The target is an SIS domain-containing protein from Lactobacillales, and the sequence used may be a single domain of it. The binding site combines a helical surface, bearing leucines and lysines, with neighbouring loops. The binder is a helical minibinder of 94 residues. All structures and outcomes here are computed predictions, not measurements.

Target sequence: MKDYLKEIDQEVSTTLDQIDRASLADAIAMIMNGKRVFVDGEGRSGFIGKCFAMRMMHLGFTSYVIGETNTPHFKKDDVLVSISGSGKTGSLLLHTKKAKKFGVKVIAVTTDSEAPLAKQADKIIKVHATTRGALGHRESVQLLGSLFDQSVHLLLDDICLVISHEKKISNAEATANHF

Starting binder: GLEEFLEKLIERGEEKMDDKEDLAFFKETIGDIMEHNEDDSEGAVKEFLKFAKEFLEYVAEEAGTEEAKEAGEELYEELAEIVEEFVEEEAANN

Structure prediction before any mutation:
Amino acid sequence: MKDYLKEIDQEVSTTLDQIDRASLADAIAMIMNGKRVFVDGEGRSGFIGKCFAMRMMHLGFTSYVIGETNTPHFKKDDVLVSISGSGKTGSLLLHTKKAKKFGVKVIAVTTDSEAPLAKQADKIIKVHATTRGALGHRESVQLLGSLFDQSVHLLLDDICLVISHEKKISNAEATANHF
Amino acid sequence: GLEEFLEKLIERGEEKMDDKEDLAFFKETIGDIMEHNEDDSEGAVKEFLKFAKEFLEYVAEEAGTEEAKEAGEELYEELAEIVEEFVEEEAANN
């Protein structure tokens, strides 16, 4: 049986290596200085956002996922993490427009730093998960946006891990917040 | 087709929206939705309807009047009718 585990591992590793570390550090600082953290995304990006929101809660943050029953209205100095591979997802563009009007700081996680989402954002984390290069040599072996989603999941886990070290929150302390 | 569908949506928005910034955002986002769903008319329709409902509620809340709320609901119904016509045309052509 042929499997693709090593190829997937390598693709994700390469994608993570390409993330600009200054942009990552800026995003982390913004999250740590924010009052509350909101997360937004559609489809699989939304599922990954929920994973991040839960881990942020484990670290003692007040976190919300856009569109849930208990999601409150934005307030000044909240942070919105908006996840869209294309950066053109209509509902996310609207939620970001609304967030900006209320003084919310927006972090866009996207493959396209020139997309509408990125242009509205205060910080951009560009994830180099496209399946086509200039000459068409590099293609992901994976289905749909799997590379993007996997890379973002690990990226957001890294953000949580960095924050845990900055705030000196142990695994035991984070676990104690788990329902 | 799709291009004519987009023109109808934009035209209706232009007839009903007074705020230039809101209209510009509406038009730009329709374009972004179509690019996001390149070659996927069903996906474009679903994303548009979700966006339109949320957007028109947002616009109505900004205005803060019952007249604005009613106008937003009416416009959404009109946009939904245009979408239904497009879906029926697509089904008839398949």
């Amino acid at each position: 049986m042929k499997d693709y585990l090593k190829e997937i591992d390598q693709e994700v590793s390469t994608t993570l290596d390409q993330i600009d570390r200054a942009s990552l550090a800026d995003a982390i600082a913004m999250i740590m200085n924010g009052k509350r953290v909101f997360v937004d995304g559609e489809g699989r990006s939304g599922f990954i956002g929920k994973c991040f929101a839960m881990r942020m809660m484990h670290l003692g943050f007040t976190s919300y996922v856009i569109g849930e029953t208990n999601t409150p209205h934005f307030k000044k100095d909240d942070v919105l993490v908006s996840i869209s591979g294309s950066g053109k997802t209509g509902s996310l563009l609207l939620h970001t427009k609304k967030a900006k009007k209320f003084g919310v700081k927006v972090i866009a996680v996207t493959t396209d730093s020139e997309a509408p989402l990125a242009k509205q954002a205060d910080k951009i984390i560009k994830v180099h998960a496209t399946t086509r290069g200039a000459l068409g040599h590099r293609e992901s072996v994976q289905l749909l946006g799997s590379l993007f989603d996997q890379s973002v999941h690990l990226l957001l886990d890294d953000i949580c891990l960095v924050i845990s070290h900055e705030k000196k929150i142990s695994n035991a302390e984070a676990t104690a917040n788990h329902f | 087709g799709l291009e004519e569908f987009l023109e109808k949506l934009i035209e209706r928005g232009e007839e009903k929206m007074d705020d230039k910034e809101d209209l510009a955002f509406f038009k730009e986002t329709i374009g972004d939705i179509m690019e996001h769903n390149e070659d996927d008319s069903e996906g474009a329709v679903k994303e548009f309807l979700k966006f339109a409902k949320e957007f028109l509620e947002y616009v109505a809340e900004e205005a803060g009047t019952e007249e604005a709320k009613e106008a937003g609901e009416e416009l959404y119904e009109e946009l939904a009718e245009i979408v239904e016509e497009f879906v029926e045309e697509e089904a008839a052509n398949n």

The helical part of the site includes target Gly90, Leu93, Leu94, His95, Lys97, Lys98 and Lys101, while the loops supply Glu42, Ser86, Lys88 and Thr89. The starting binder meets this surface with helices 2 and 3 and serves as the first running best.

## Variant 1: E4S

Binder Glu4, in helix 1, has no stable contact with the target. For the binder in complex with the target, E4S is predicted to be an affinity-neutral change. Serine makes no stable contact either, which probably explains why losing the charge matters little. The mutation is not kept.

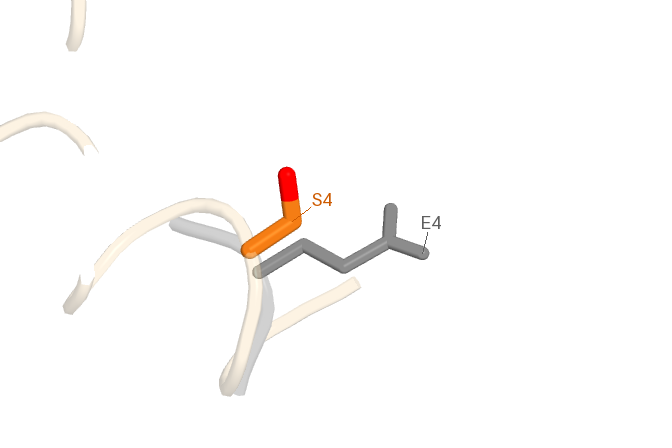
E4S, with the old side chain in gray and the new in orange; target residues, blue in close-ups, are too distant to appear here. Only one of the repeated predictions is pictured each time, with dashes for its possible hydrogen bonds; some don't hold up in repeat predictions, and the text doesn't count them.

## Variant 2: F25Y+D32Y

In helix 2, binder Phe25 lies against target Leu93, Leu94 and Lys97, and binder Asp32 against target Leu93 and Pro116. Introduced into this binder, F25Y+D32Y is a predicted setback for binding and is dropped.

Tyr25 hydrogen-bonds to the backbone of both target leucines but stops packing against Leu93, while Tyr32 keeps the aspartate's partners. Binder Phe51 loses target Gly90, and binder Tyr58 loses target Lys101. The added bulk may displace helix 3, though neither mutation can be singled out.

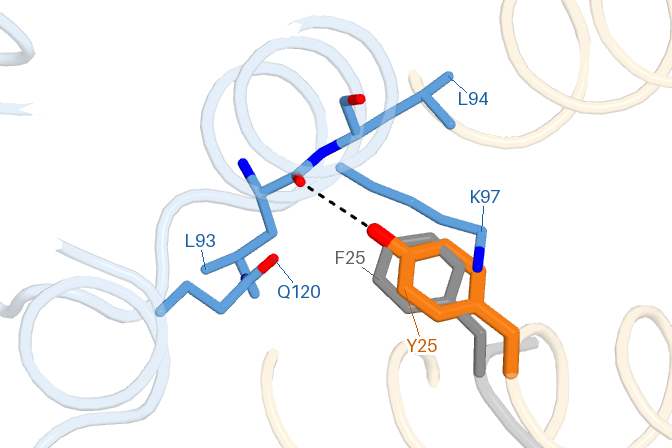
F25Y beside target Leu93, Leu94, Lys97 and Gln120.

## Variant 3: E54D+E62Q

In helix 3, binder Glu54 hydrogen-bonds to target His95, and binder Glu62 forms a salt bridge with target Lys101. The predicted effect of E54D+E62Q on binding is strongly detrimental, and the running best stands.

The variant cannot be placed reliably on the target, so its contacts are unknown. Shortening one acid and neutralizing the other could weaken both polar links at once.

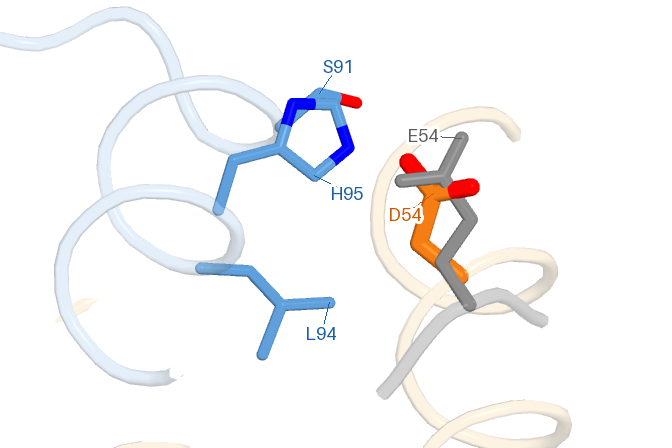
E54D, overlaid on the running best's pose, with target Ser91, Leu94 and His95.

## Variant 4: F25I+E54R

Binder Phe25 covers target Leu93, Leu94 and Lys97, and binder Glu54 pairs with target His95. For the complex, F25I+E54R is predicted to reduce affinity sharply, and it is discarded.

No dependable binding arrangement emerges. Isoleucine lacks the ring's broad face, and arginine brings positive charge toward a lysine-rich helix. Either could be responsible.

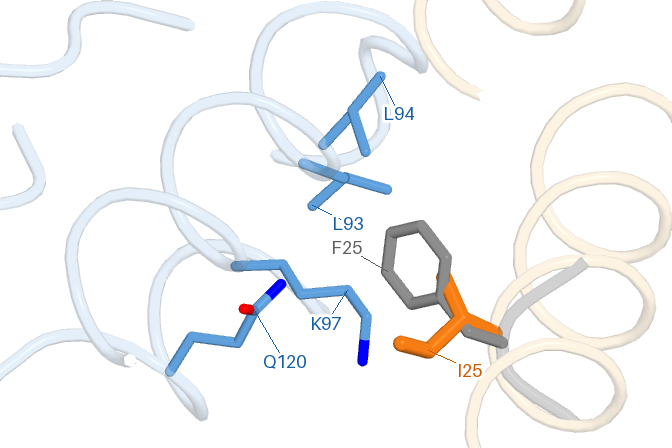
F25I, superimposed on the running best's pose, with target Leu93, Leu94, Lys97 and Gln120.

## Variant 5: D32A

Binder Asp32 holds a carboxylate beside the nonpolar target residues Leu93 and Pro116. Introduced alone, D32A is a predicted improvement for binding and gives a new running best.

Ala32 rests against target Lys88 instead, and binder Glu35 adds packing with that lysine. In helix 3, binder Glu54 gains a hydrogen bond to target Ser91, and binder Glu62 packs against target Lys101 as binder Tyr58 releases it. Alanine plausibly avoids the cost of shielding a charge from water, and it also favors a helix.

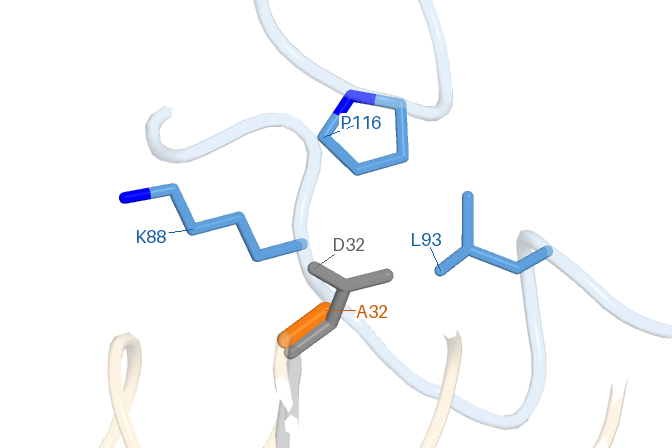
D32A with target Lys88, Leu93 and Pro116.

## Variant 6: K50L+F51L

In helix 3, binder Lys50 forms a salt bridge with target Glu42, and binder Phe51 sits over target Gly90 and Leu94. The computed effect of K50L+F51L on binding is highly detrimental, so the pair is not kept.

The binder's position becomes uncertain. Leucine can neither pair with an acid nor reproduce a flat aromatic surface, and both losses may contribute.

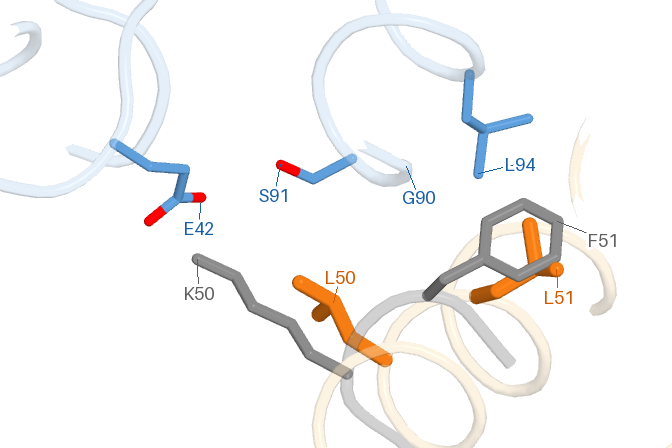
K50L+F51L with target Glu42, Gly90, Ser91 and Leu94.

## Variant 7: E54Q+Y58T

Binder Glu54 now hydrogen-bonds to target Ser91 and His95. One turn along, binder Tyr58 spans target Leu94, Lys97 and Lys98. In the modelled complex, E54Q+Y58T is a strongly affinity-reducing change and is rejected.

Gln54 only grazes target Ser91, Leu94 and His95, and Thr58 scarcely reaches Leu94. Binder Glu35 loses its packing with target Lys88, and a new salt bridge from binder Asp22 to target Lys97 does not compensate. Helix 3 appears to lose its hold at both mutated positions.

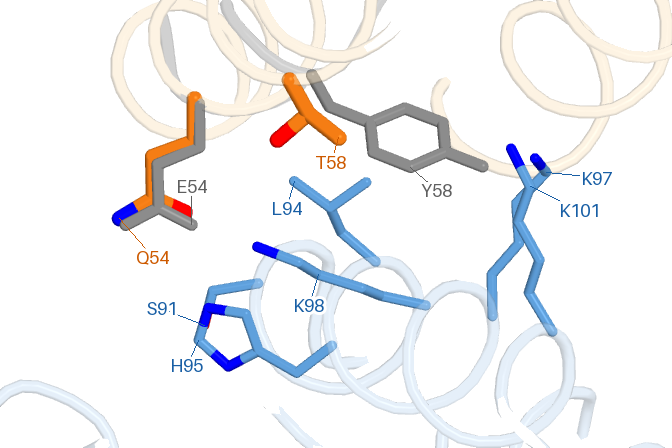
E54Q+Y58T facing target Ser91, Leu94, His95, Lys97, Lys98 and Lys101.

## Variant 8: T29V+E47S

Two binder residues converge on target Gly90: Thr29 of helix 2 packs against it, and Glu47 of helix 3 hydrogen-bonds to its backbone. Introduced into the running best, T29V+E47S is a major predicted setback for binding and is set aside.

There is no trustworthy complex to inspect. Valine is close to threonine in shape, whereas serine is probably too short for the backbone bond, making E47S the likelier cause.

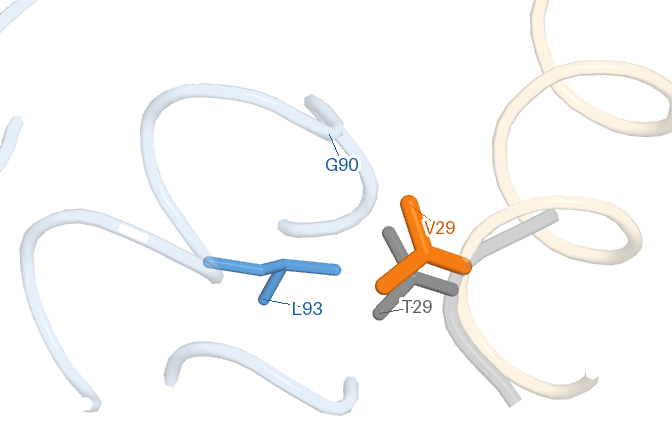
T29V near target Gly90 and Leu93.

## Variant 9: E47N+F55Y

Binder Glu47 bonds to the backbone of target Gly90, and binder Phe55, also in helix 3, contacts target Leu94. The effect of E47N+F55Y on binding is predicted to be severely detrimental, leaving the running best unchanged.

The variant finds no well-defined placement. Asparagine has less reach than glutamate and no charge, while tyrosine may push a hydroxyl into a nonpolar contact.

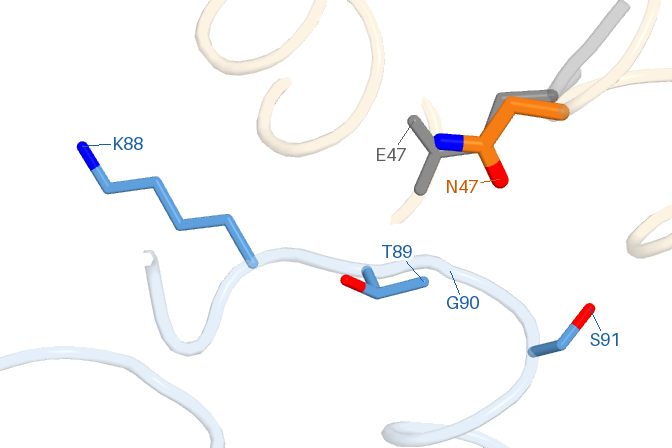
E47N with target Lys88, Thr89, Gly90 and Ser91.

## Variant 10: I33V+E47A

Binder Ile33, in helix 2, touches target Gly90, the hydrogen-bond partner of binder Glu47. For the binder on its target, I33V+E47A is expected to reduce affinity greatly and is not retained.

Val33 only brushes target Lys88 and Gly90, and Ala47 has no lasting contact. Packing is also lost between binder Glu35 and target Lys88, and between binder Phe51 and target Leu94. Every replacement of Glu47 so far accompanies a large predicted loss, suggesting that its bond to the backbone helps position the binder.

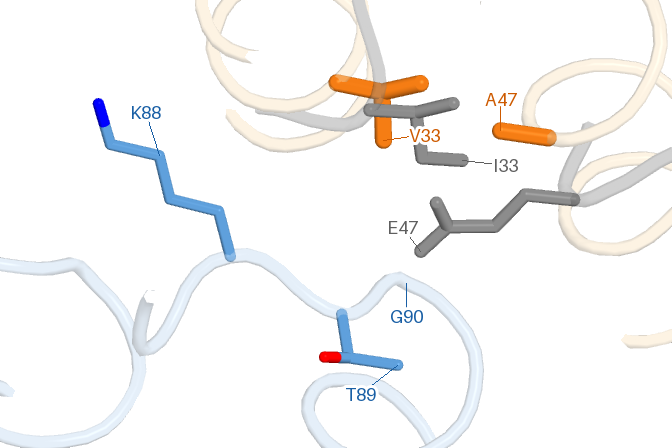
I33V+E47A with target Lys88, Thr89 and Gly90.

## Variant 11: I33S+E35Q

In helix 2, binder Ile33 meets target Gly90, while binder Glu35 packs and forms a salt bridge with target Lys88. Introduced together, these mutations are a predicted setback for binding and are dropped.

Both new side chains make only marginal contact, and the salt bridge disappears. Binder Lys50 gains packing with target Glu42, but binder Glu54 loses target Ser91 and binder Glu62 loses packing with target Lys101. A looser hold around target Lys88 and Gly90 is the likely cost.

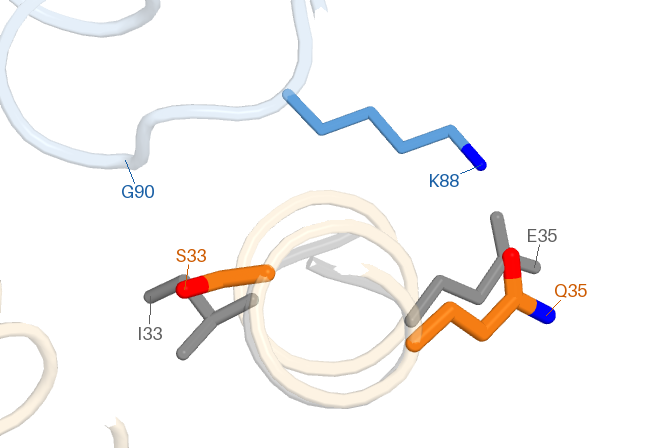
I33S+E35Q beside target Lys88 and Gly90.

## Variant 12: E35D+H36D

Binder Glu35 pairs with target Lys88, and the adjacent binder His36 lies against target Ser86 and Lys88. The predicted effect of E35D+H36D on binding is favorable, and both mutations join D32A in the running best.

Asp35 keeps the packing and salt bridge here, while Asp36 stays against the lysine and hydrogen-bonds to target Ser86. Binder Glu54 loses its bond to target Ser91. The new hydrogen bond and extra negative charge near a lysine may explain the gain, although neither mutation is tested alone.

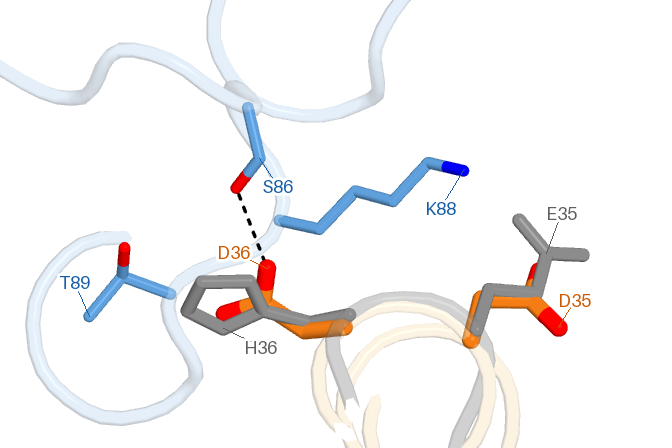
E35D+H36D with target Ser86, Lys88 and Thr89.

## Variant 13: I30V+L79F

Binder Ile30 in helix 2 and Leu79 in helix 4 have no persistent target contacts. For the complex, I30V+L79F is predicted to be affinity-enhancing, and both mutations are carried forward.

Neither new residue engages the target, but binder Thr29 gains contact with target Leu93. Repacking within the binder may adjust helix 2, though the contacts do not establish a cause.

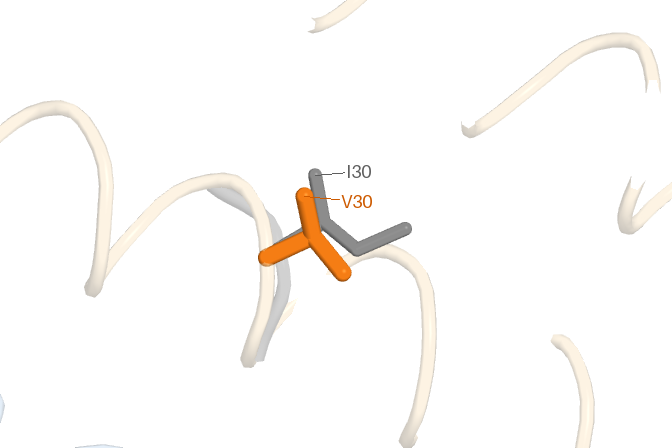
I30V, with no target residue near enough to draw.

## Variant 14: E3Q+I33V

Binder Glu3, in helix 1, has no regular target partner, while binder Ile33 touches target Gly90. Introduced into this binder, E3Q+I33V is a neutral change for predicted binding and is not adopted.

Gln3 stays out of the interface, and Val33 again just skims target Lys88 and Gly90. This tolerance of valine points to E47A as the main liability in variant 10, although the surrounding sequence has since changed.

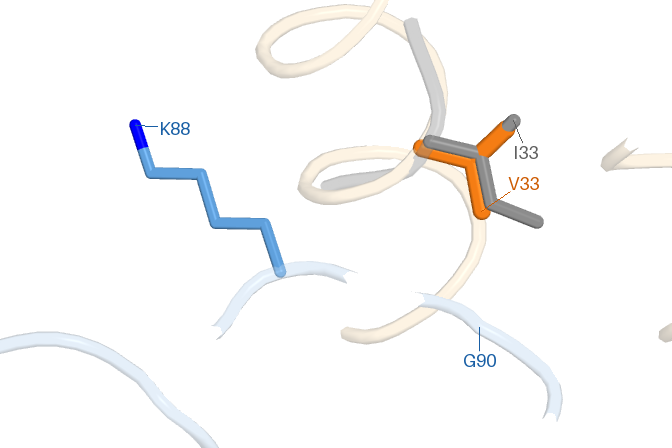
I33V beside target Lys88 and Gly90.

## Variant 15: T29V+Y58M

Binder Thr29 contacts target Gly90 and Leu93, and binder Tyr58 covers target Leu94, Lys97 and Lys98. The modelled effect of T29V+Y58M on binding is detrimental, and the running best stands.

Val29 preserves the threonine's contacts. Met58 keeps target Leu94 and Lys97 but misses Lys98, and binder Phe51 loses target Gly90. A flexible methionine probably covers this stretch less well than an aromatic ring, though T29V may contribute.

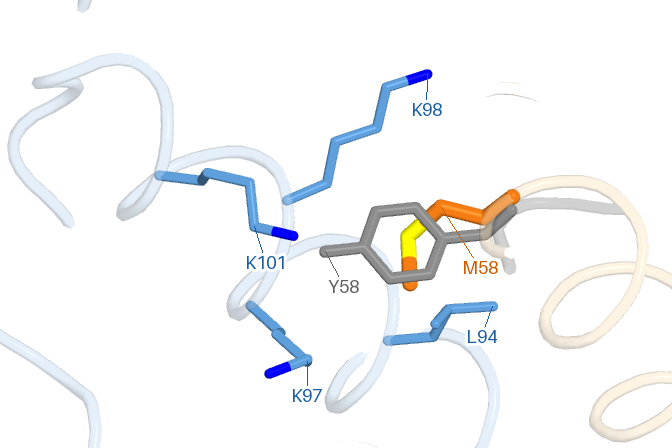
Y58M with target Leu94, Lys97, Lys98 and Lys101.

## Variant 16: A32L+Y58M

Binder Ala32 rests against target Lys88, and binder Tyr58 against target Leu94, Lys97 and Lys98. In complex with the target, the A32L+Y58M variant is predicted to have much lower affinity and is discarded.

Leu32 additionally reaches target Pro116, but binder Thr29 loses target Leu93. As before, Met58 misses target Lys98 and binder Phe51 loses target Gly90. The larger penalty than in variant 15 suggests that bulk at position 32 wedges helix 2 away, which would also fit variant 2.

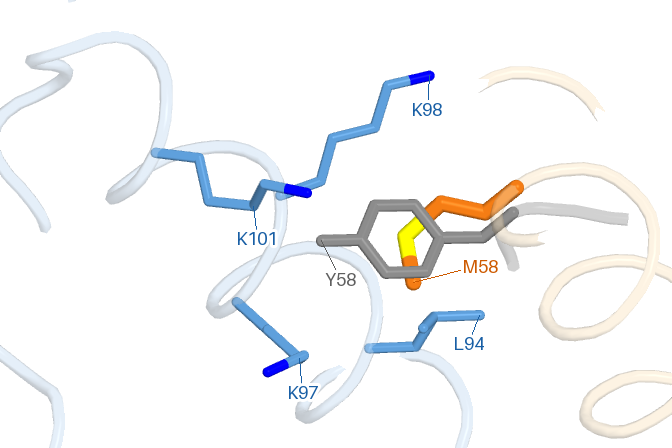
Y58M in this variant, facing target Leu94, Lys97, Lys98 and Lys101.

## Variant 17: F25L

The ring of binder Phe25 lies across target Leu93, Leu94 and Lys97. Introduced alone, F25L is a large predicted setback for binding and is not kept.

The binder can no longer be positioned with confidence. Because leucine is also nonpolar, the ring's size and flat shape probably matter beyond hydrophobicity alone.

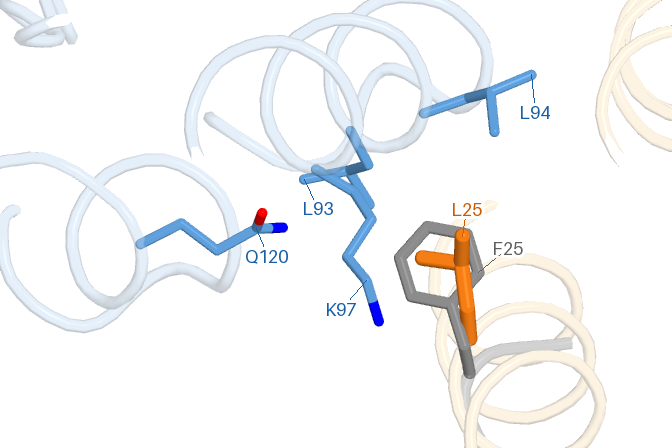
F25L with target Leu93, Leu94, Lys97 and Gln120.

## Variant 18: E3Q+L6Q

Binder Glu3 and Leu6, both in helix 1, lack stable target contacts. The computed effect of E3Q+L6Q on binding is neutral, and the running best is unchanged. Neither glutamine engages the target, consistent with helix 1 lying outside the interface.

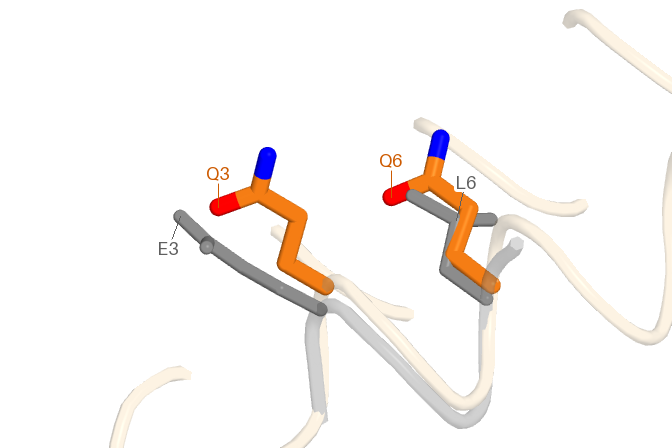
E3Q+L6Q, with no target residue close enough to show.

## The resulting design

The overall best design carries I30V+D32A+E35D+H36D+L79F. It is predicted to bind far better than the starting binder, and its interface is modelled with confidence.

Final binder: GLEEFLEKLIERGEEKMDDKEDLAFFKETVGAIMDDNEDDSEGAVKEFLKFAKEFLEYVAEEAGTEEAKEAGEELYEEFAEIVEEFVEEEAANN

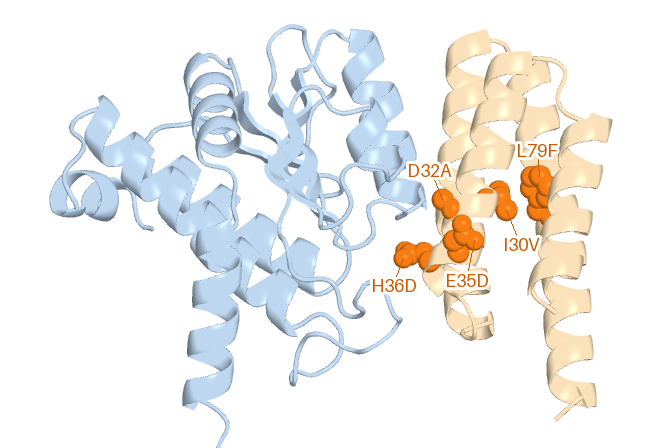
The final complex, with the target in pale blue, the binder in pale orange and side chains that differ from the start as orange spheres.

## What the target wants from a binder

The predictions favor aromatic side chains around target Leu94, supplied by binder Phe25, Phe51, Phe55 and Tyr58. The evidence is clearest for Phe25, where leucine alone is very costly. The others are changed only in pairs. At target Gly90, the favored arrangement combines packing from binder Thr29 and Ile33, where valine is tolerated, with a glutamate at binder position 47 long enough to reach the backbone.

Around this center, the predictions favor a small residue at binder position 32 and aspartates at 35 and 36, facing the target loop that holds Ser86 and Lys88. They also favor keeping binder Lys50, Glu54 and Glu62 opposite target Glu42, His95 and Lys101, respectively. The tested helix 1 positions matter little, although other mutations outside the interface can help.

The changes to avoid, on these predictions, are replacing the aromatic rings with smaller or flexible side chains, shortening binder Glu47 and removing the complementary charges. Hydroxyls on binder Phe25 or Phe55 and bulk at position 32 also appear only in variants with weaker predicted binding.